Swaps in a nanobody designed against elongation factor Tu

The target was bacterial elongation factor Tu, with the sequence: MLRGTKREEVERGQVLAKPGSITPHTHFTGEVYVLSKEEGGRHTPFFNNYRPQFYFRTTDVTGAIELPKDKEMVMPGDNVTITVKLIAPIAMEEGLRFAIREGGRTVGAGVVSKIIE

The starting nanobody, numbered sequentially rather than by an antibody scheme, was: QVQLVESGGGSVQAGGSLRLSCVASGDTDSVNEFGWFRQAPGKEREGVAALDTGSGSTYYADSVKGRFTVSLDNAKNTVYLQMNSLKPEDTALYYCAALVFGYDSSGRIKVKRYWGQGTQVTVSA

Folding the sequences together gives this model.
């Protein structure tokens, strides 16, 4: 299953004896698919330092996107590896799914591939 | 494969309310997000509201915040859009949409979005 969160906590025993497995972070890389216009995504490409909302579980947070050095822009319909700096920390772990949102719609889908800090 | 059928559109005076319904069928357990989009004549389709199926969290376009509410009845596989305090600028063809996350044959993340046929909402002054 690609979603990592349930409506209720499931940790101990089920569920909640716990490992303390995820911690707050602001800086990560993600593997992202950018939705095409026909999929309800952006109509135009985006560039370095694009600042959409990143949606994790129940929380939106703004983050700045850094593109790979060899990439000037990302077109709708592309898969891309991005680096993200969030304006506030979010509990995350590698493999955590997120959405990229803009104005009431999802414009990208991704997974945390590497946590930087 | 997800099929979506909208209903509940119609004509209403400004200030009125409508509730749109969207019945989902097929592989509905795989849907990650239900959403509502709208398209007015001569304009681009825009996102209106969405609901994350895992968390139940909702989000809205600024133009409809506080007036529209999206909700999901899991038992009926039906997503609703309650539209209150309607304005003439809300006139549009409203589409239900379902977003499914997946992977392509090379393991890259992809999405599929399924669309309904649309239901017309007309708000007169």
């Amino acid at each position: 299953m690609l979603r990592g969160t349930k409506r209720e906590e499931v940790e101990r025993g089920q569920v909640l004896a716990k490992p303390g497995s995820i911690t707050p972070h602001t800086h990560f890389t993600g593997e992202v698919y950018v939705l095409s216009k026909e999929e309800g995504g952006r109509h135009t490409p985006f560039f370095n330092n694009y600042r959409p909302q990143f949606y994790f579980r129940t929380t939106d947070v703004t983050g700045a996107i850094e593109l790979p050095k060899d990439k000037e822009m990302v077109m709708p319909g592309d898969n891309v590896t991005i680096t993200v700096k969030l304006i506030a920390p979010i509990a995350m772990e590698e493999g955590l799914r997120f959405a990229i949102r803009e104005g009431g719609r999802t414009v990208g889908a991704g997974v945390v591939s590497k946590i930087i800090e | 494969q997800v099929q979506l059928v909208e209903s509940g559109g119609g004509s209403v005076q400004a200030g009125g309310s409508l509730r749109l319904s969207c019945v989902a069928s097929g592989d509905t357990d795989s849907v990650n997000e239900f959403g509502w989009f709208r398209q007015a004549p001569g304009k681009e389709r825009e996102g209106v509201a969405a609901l994350d199926t895992g968390s139940g969290s909702t989000y809205y376009a600024d133009s409809v915040k506080g007036r529209f509410t999206v909700s999901l009845d899991n038992a009926k596989n039906t997503v609703y859009l309650q539209m209150n305090s309607l304005k003439p600028e809300d006139t549009a063809l409203y589409y239900c949409a379902a977003l499914v996350f997946g992977y392509d044959s090379s393991g890259r993340i992809k999405v599929k979005r399924y669309w309904g046929q649309g239901t017309q909402v007309t708000v007169s002054a």

All structures and binding effects here are model predictions, and experiments might show otherwise.

The swap E33T, in the binder's CDR1, was predicted to be severely damaging. The glutamate had formed a salt bridge with target R101 and a hydrogen bond to target T106, whereas the threonine design could not be placed reliably on the target. Threonine is shorter and uncharged, so it probably could not replace an acid reaching into this basic patch.

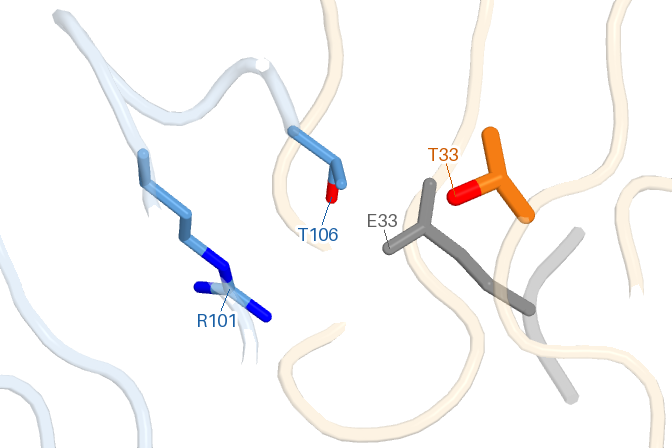
E33T beside target R101 and T106, with the old side chain in gray, the new one in orange and target residues in blue. Only one of the repeated predictions is pictured each time, with dashes for its possible hydrogen bonds; a bond that most other predictions lack is treated as absent in the text.

With V111P in CDR3, predicted affinity rose sharply. Valine had rested against target Y33 and L35, and proline kept that footing while also reaching target A109. Its ring suits a nonpolar patch and restricts the backbone, which may have held the loop in a favorable shape. The gain came even though binder S55, S57 and I109 gave up some contacts. This became the best design so far.

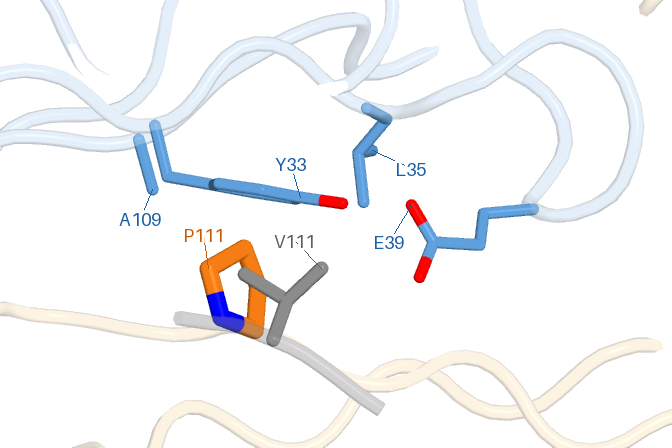
V111P with target Y33, L35, E39 and A109.

Adding N32F in CDR1 weakened predicted binding, and the swap was dropped. Asparagine had only grazed target R97, and phenylalanine did no more than graze target A99 and A109. Meanwhile binder I109 lost its packing against target R97 and A109, and binder F37 came away from target R105. The large ring may have disturbed its neighbors without finding a useful site of its own.

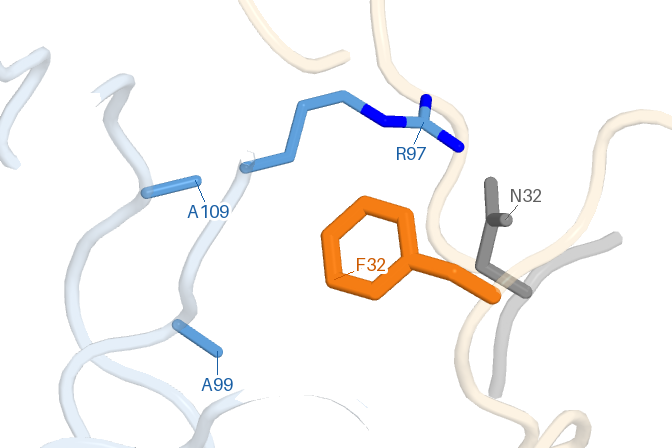
N32F with target R97, A99 and A109.

The pair E33K+D52L was predicted to be highly damaging, leaving no dependable model of the complex. In the best design so far, binder E33 hydrogen-bonded to target T106, and D52 in CDR2 lay against target Y55. Removing both acids and adding a positive charge near target R101 and R105 was plausibly unfavorable, although the effect could not be divided between the swaps.

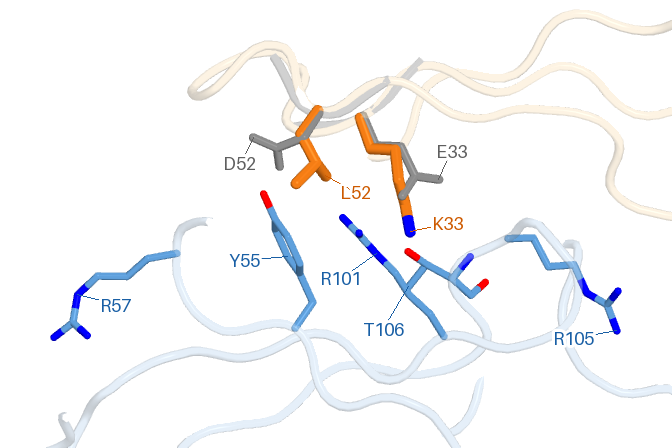
E33K+D52L laid onto the earlier design's pose, with target Y55, R57, R101, R105 and T106.

Predicted affinity fell steeply with E33Y+I109H, and no convincing bound arrangement emerged. The design gave up the glutamate that bonded to target T106 and the CDR3 isoleucine that packed against target R97, A109 and G110. Tyrosine is bulky and neutral, and histidine is more polar than isoleucine, so either could have been responsible. Each replacement of binder E33 had now accompanied a large predicted loss, though only threonine was tested alone.

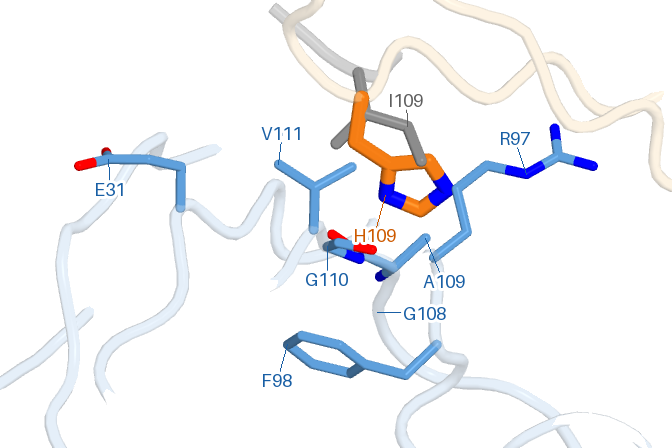
I109H laid onto the earlier design's pose, among target residues including R97, A109 and G110.

For Y59N+F101E, predicted binding was stronger. In CDR2, binder Y59 had hydrogen-bonded to target R101 and T106 and packed against R101, G104 and R105. The smaller asparagine stayed against R101 and bonded to the backbone of G104. In CDR3, binder F101 had lain against target R97 and A109, and glutamate replaced that packing with a salt bridge to R97.

Binder D52 and Y103 also gained hydrogen bonds, to target Y55 and R97 respectively, while binder P111 drew away from target Y33 and L35. Pairing an acid with the arginine was a plausible source of the gain, but neither swap was tested alone. Both were carried forward with V111P.

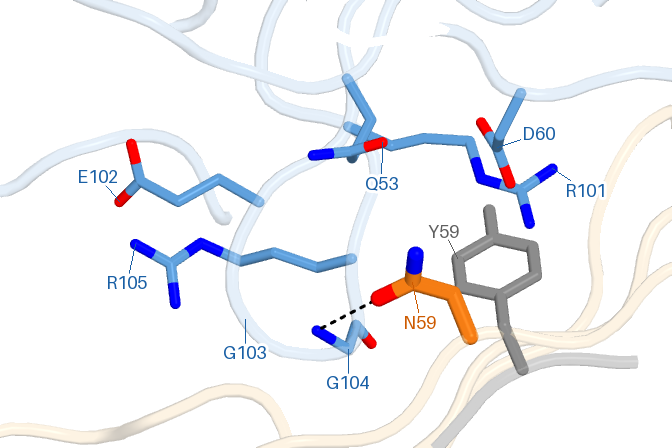
Y59N with surrounding target residues, including D60, R101, G104 and R105.

K110P in CDR3 was predicted to be very damaging and was set aside. The lysine had packed against target Y33, while the proline design yielded no trustworthy pose. Proline removes the long side chain and the backbone NH and narrows the available backbone angles. Placed directly before binder P111, it may have forced the loop out of shape.

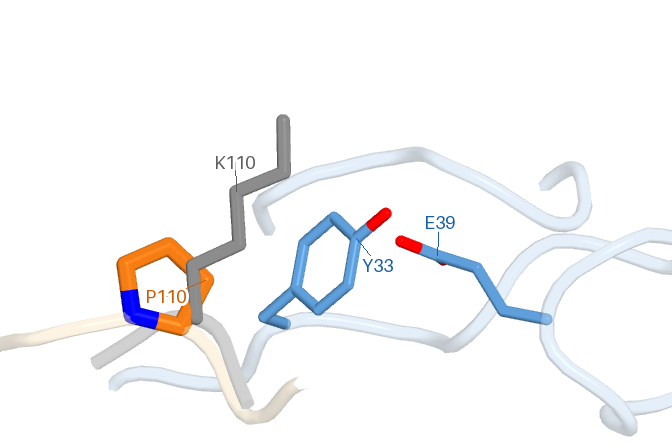
K110P with target Y33 and E39.

Predicted affinity fell with S57G in CDR2, so serine stayed. It had packed against target Y55, which glycine scarcely reached. Binder N59 gained a hydrogen bond to target D60, but binder I109 lost contact with target R97. The missing side chain and glycine's extra flexibility could both have contributed.

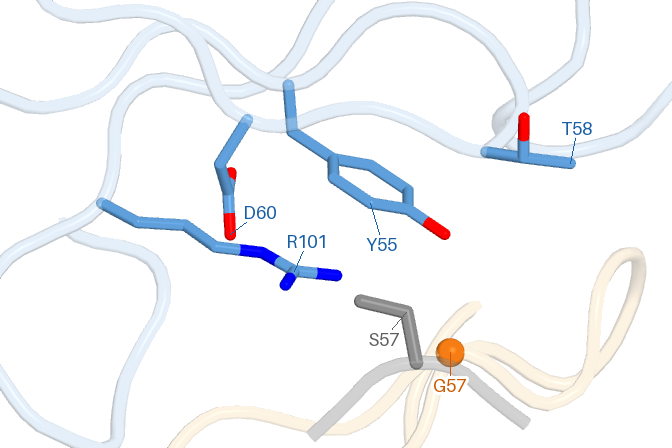
S57G with target Y55, T58, D60 and R101.

R113S, also made on the best design so far, gave far weaker predicted binding and no reliable placement on the target. This CDR3 arginine had hydrogen-bonded to the backbones of target E39 and T106 while lying against E39 and G40. Arginine's length and broad hydrogen-bonding tip let it link separate stretches of the target, a span that serine was presumably too short to cover.

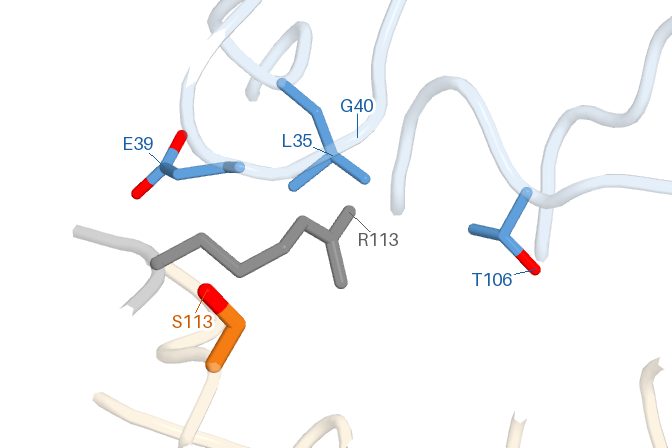
R113S with target L35, E39, G40 and T106.

The CDR2 swap A50H was predicted to be advantageous. Alanine had made only glancing contact with target G104 and R105, and histidine packed against both. Its ring appeared to fill spare room beside the glycine, which has no side chain to obstruct it.

Binder E33 also gained packing against target R105 and a bond to the T106 backbone, and binder D52 formed a salt bridge with target R101. Binder S55 and S57 lost their contacts with target Y55. With A50H added, this was the new best design so far.

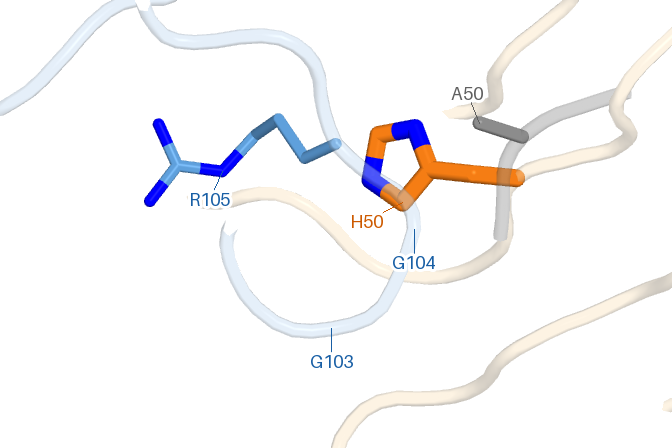
A50H with target G103, G104 and R105.

With P111S, predicted affinity fell, and proline was retained. Proline had sat against target A109, whereas serine only brushed Y33, L35, E39 and A109. Although some contacts appeared elsewhere, binder I109 stopped packing against target R97 and binder R113 against target G40. Proline had now outperformed both valine and serine, which suggested that its constraint on the loop mattered along with its nonpolar surface.

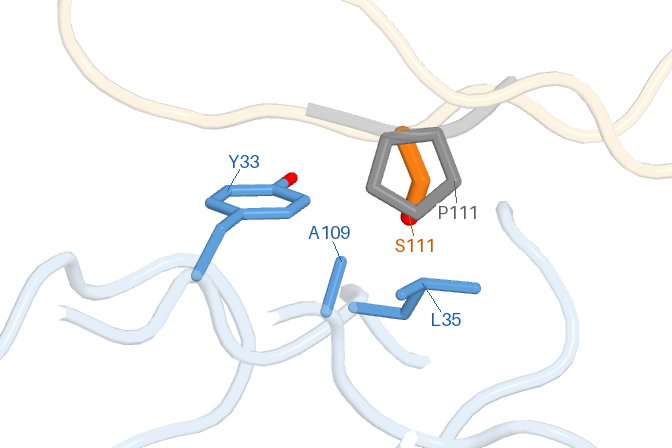
P111S with target Y33, L35 and A109.

G56A in CDR2 was predicted to be tolerated, with little change either way. Neither glycine nor alanine made lasting contact with the target, so the added methyl group apparently had nothing to engage. Binder R113 lost a hydrogen bond to the backbone of target G40 without evident cost. The swap was not kept.

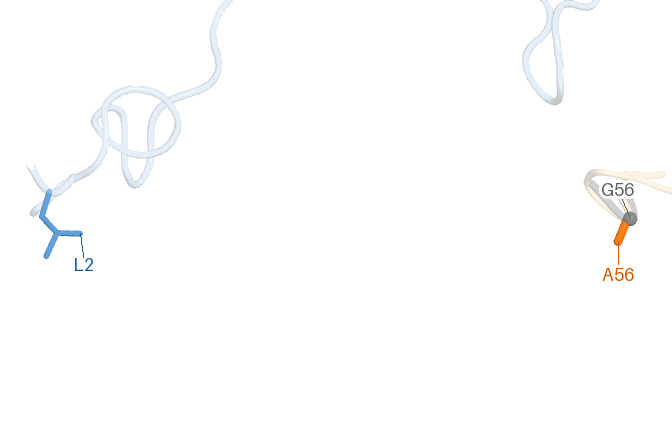
G56A with target L2.

Predicted binding was weaker for T53W+I109Q, and neither swap was carried forward. Binder position 53 in CDR2 had no stable target contact as either threonine or tryptophan. At binder position 109, glutamine still lay against target R97 and A109 but lost isoleucine's contact with G110. New polar contacts from binder E33, E44 and S55 did not compensate. A polar amide may suit this patch less well than a branched hydrocarbon, though an indirect effect of the tryptophan could not be excluded.

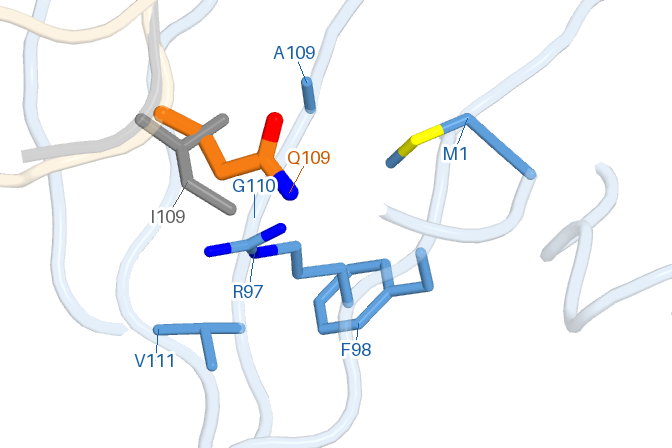
I109Q among target residues including R97, A109 and G110.

Y103W in CDR3 left predicted affinity about level. Tyrosine had only skimmed target R97, while the larger tryptophan packed against it. Binder E44 gained a hydrogen bond to target H43, and binder R113 lost its bond to the target G40 backbone. The closer aromatic contact brought no clear benefit, and tyrosine stayed.

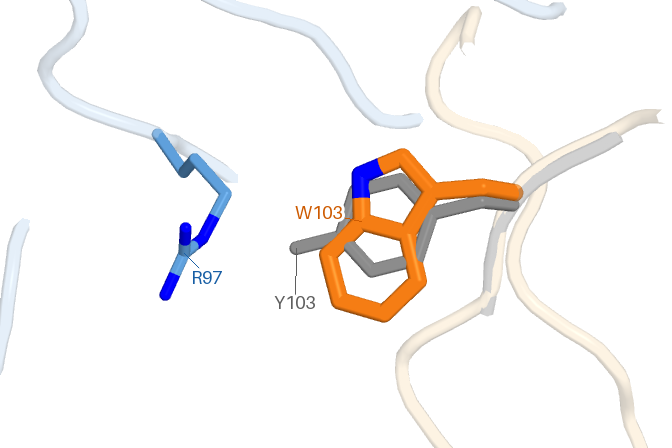
Y103W with target R97.

G56R was predicted to be tolerated but no improvement, and it was not adopted. Like glycine, the arginine formed no persistent contact with the target. Together with the alanine result, this suggested that binder position 56 lay outside the working interface and could accept quite different side chains.

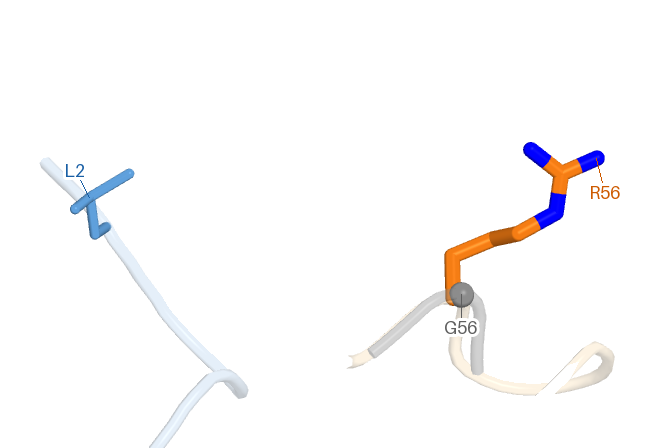
G56R with target L2.

The best design overall carried A50H+Y59N+F101E+V111P. Its modelled interface was confident, and its predicted binding was far stronger than that of the starting nanobody. Its sequence was: QVQLVESGGGSVQAGGSLRLSCVASGDTDSVNEFGWFRQAPGKEREGVAHLDTGSGSTNYADSVKGRFTVSLDNAKNTVYLQMNSLKPEDTALYYCAALVEGYDSSGRIKPKRYWGQGTQVTVSA

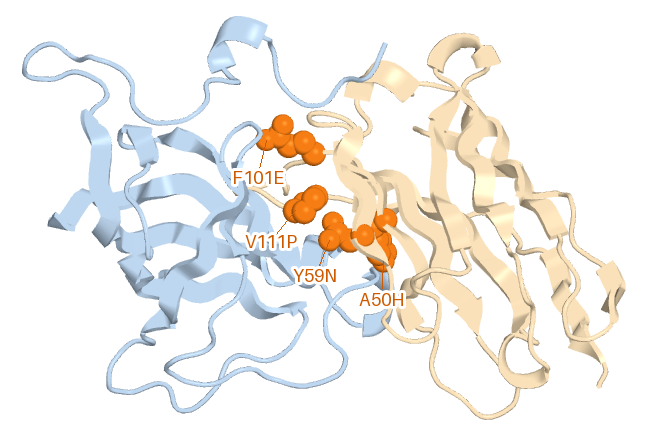
The final complex, with the target in pale blue, the binder in pale orange and side chains that differ from the start as orange spheres.

On this target, the predictions favored acids facing the arginine-rich strands. Binder E33 engaged target R105 and T106, D52 paired with target R101 and bonded to Y55, and E101 paired with target R97. Around target G103 to R105, they favored histidine over alanine at binder position 50, with S57 retained nearby. N59 also sat there, though its benefit was seen only together with E101.

In CDR3, the predictions favored nonpolar I109 and rigid P111 over target A109, K110 against target Y33, and the long R113 reaching the backbones of target E39, G40 and T106. Binder L99 packed against target T106, and framework residues F37, E44, R45 and W115 met the target's K37 to H43 stretch, but none of these was varied.

The predictions most strongly disfavored replacing binder E33, shortening R113 or putting proline at position 110. They also went against phenylalanine at 32, glycine at 57 and serine at 111 and, less certainly because the swaps came in pairs, leucine at 52 and polar residues at 109. Added bulk at binder positions 56 and 103 brought no clear predicted gain.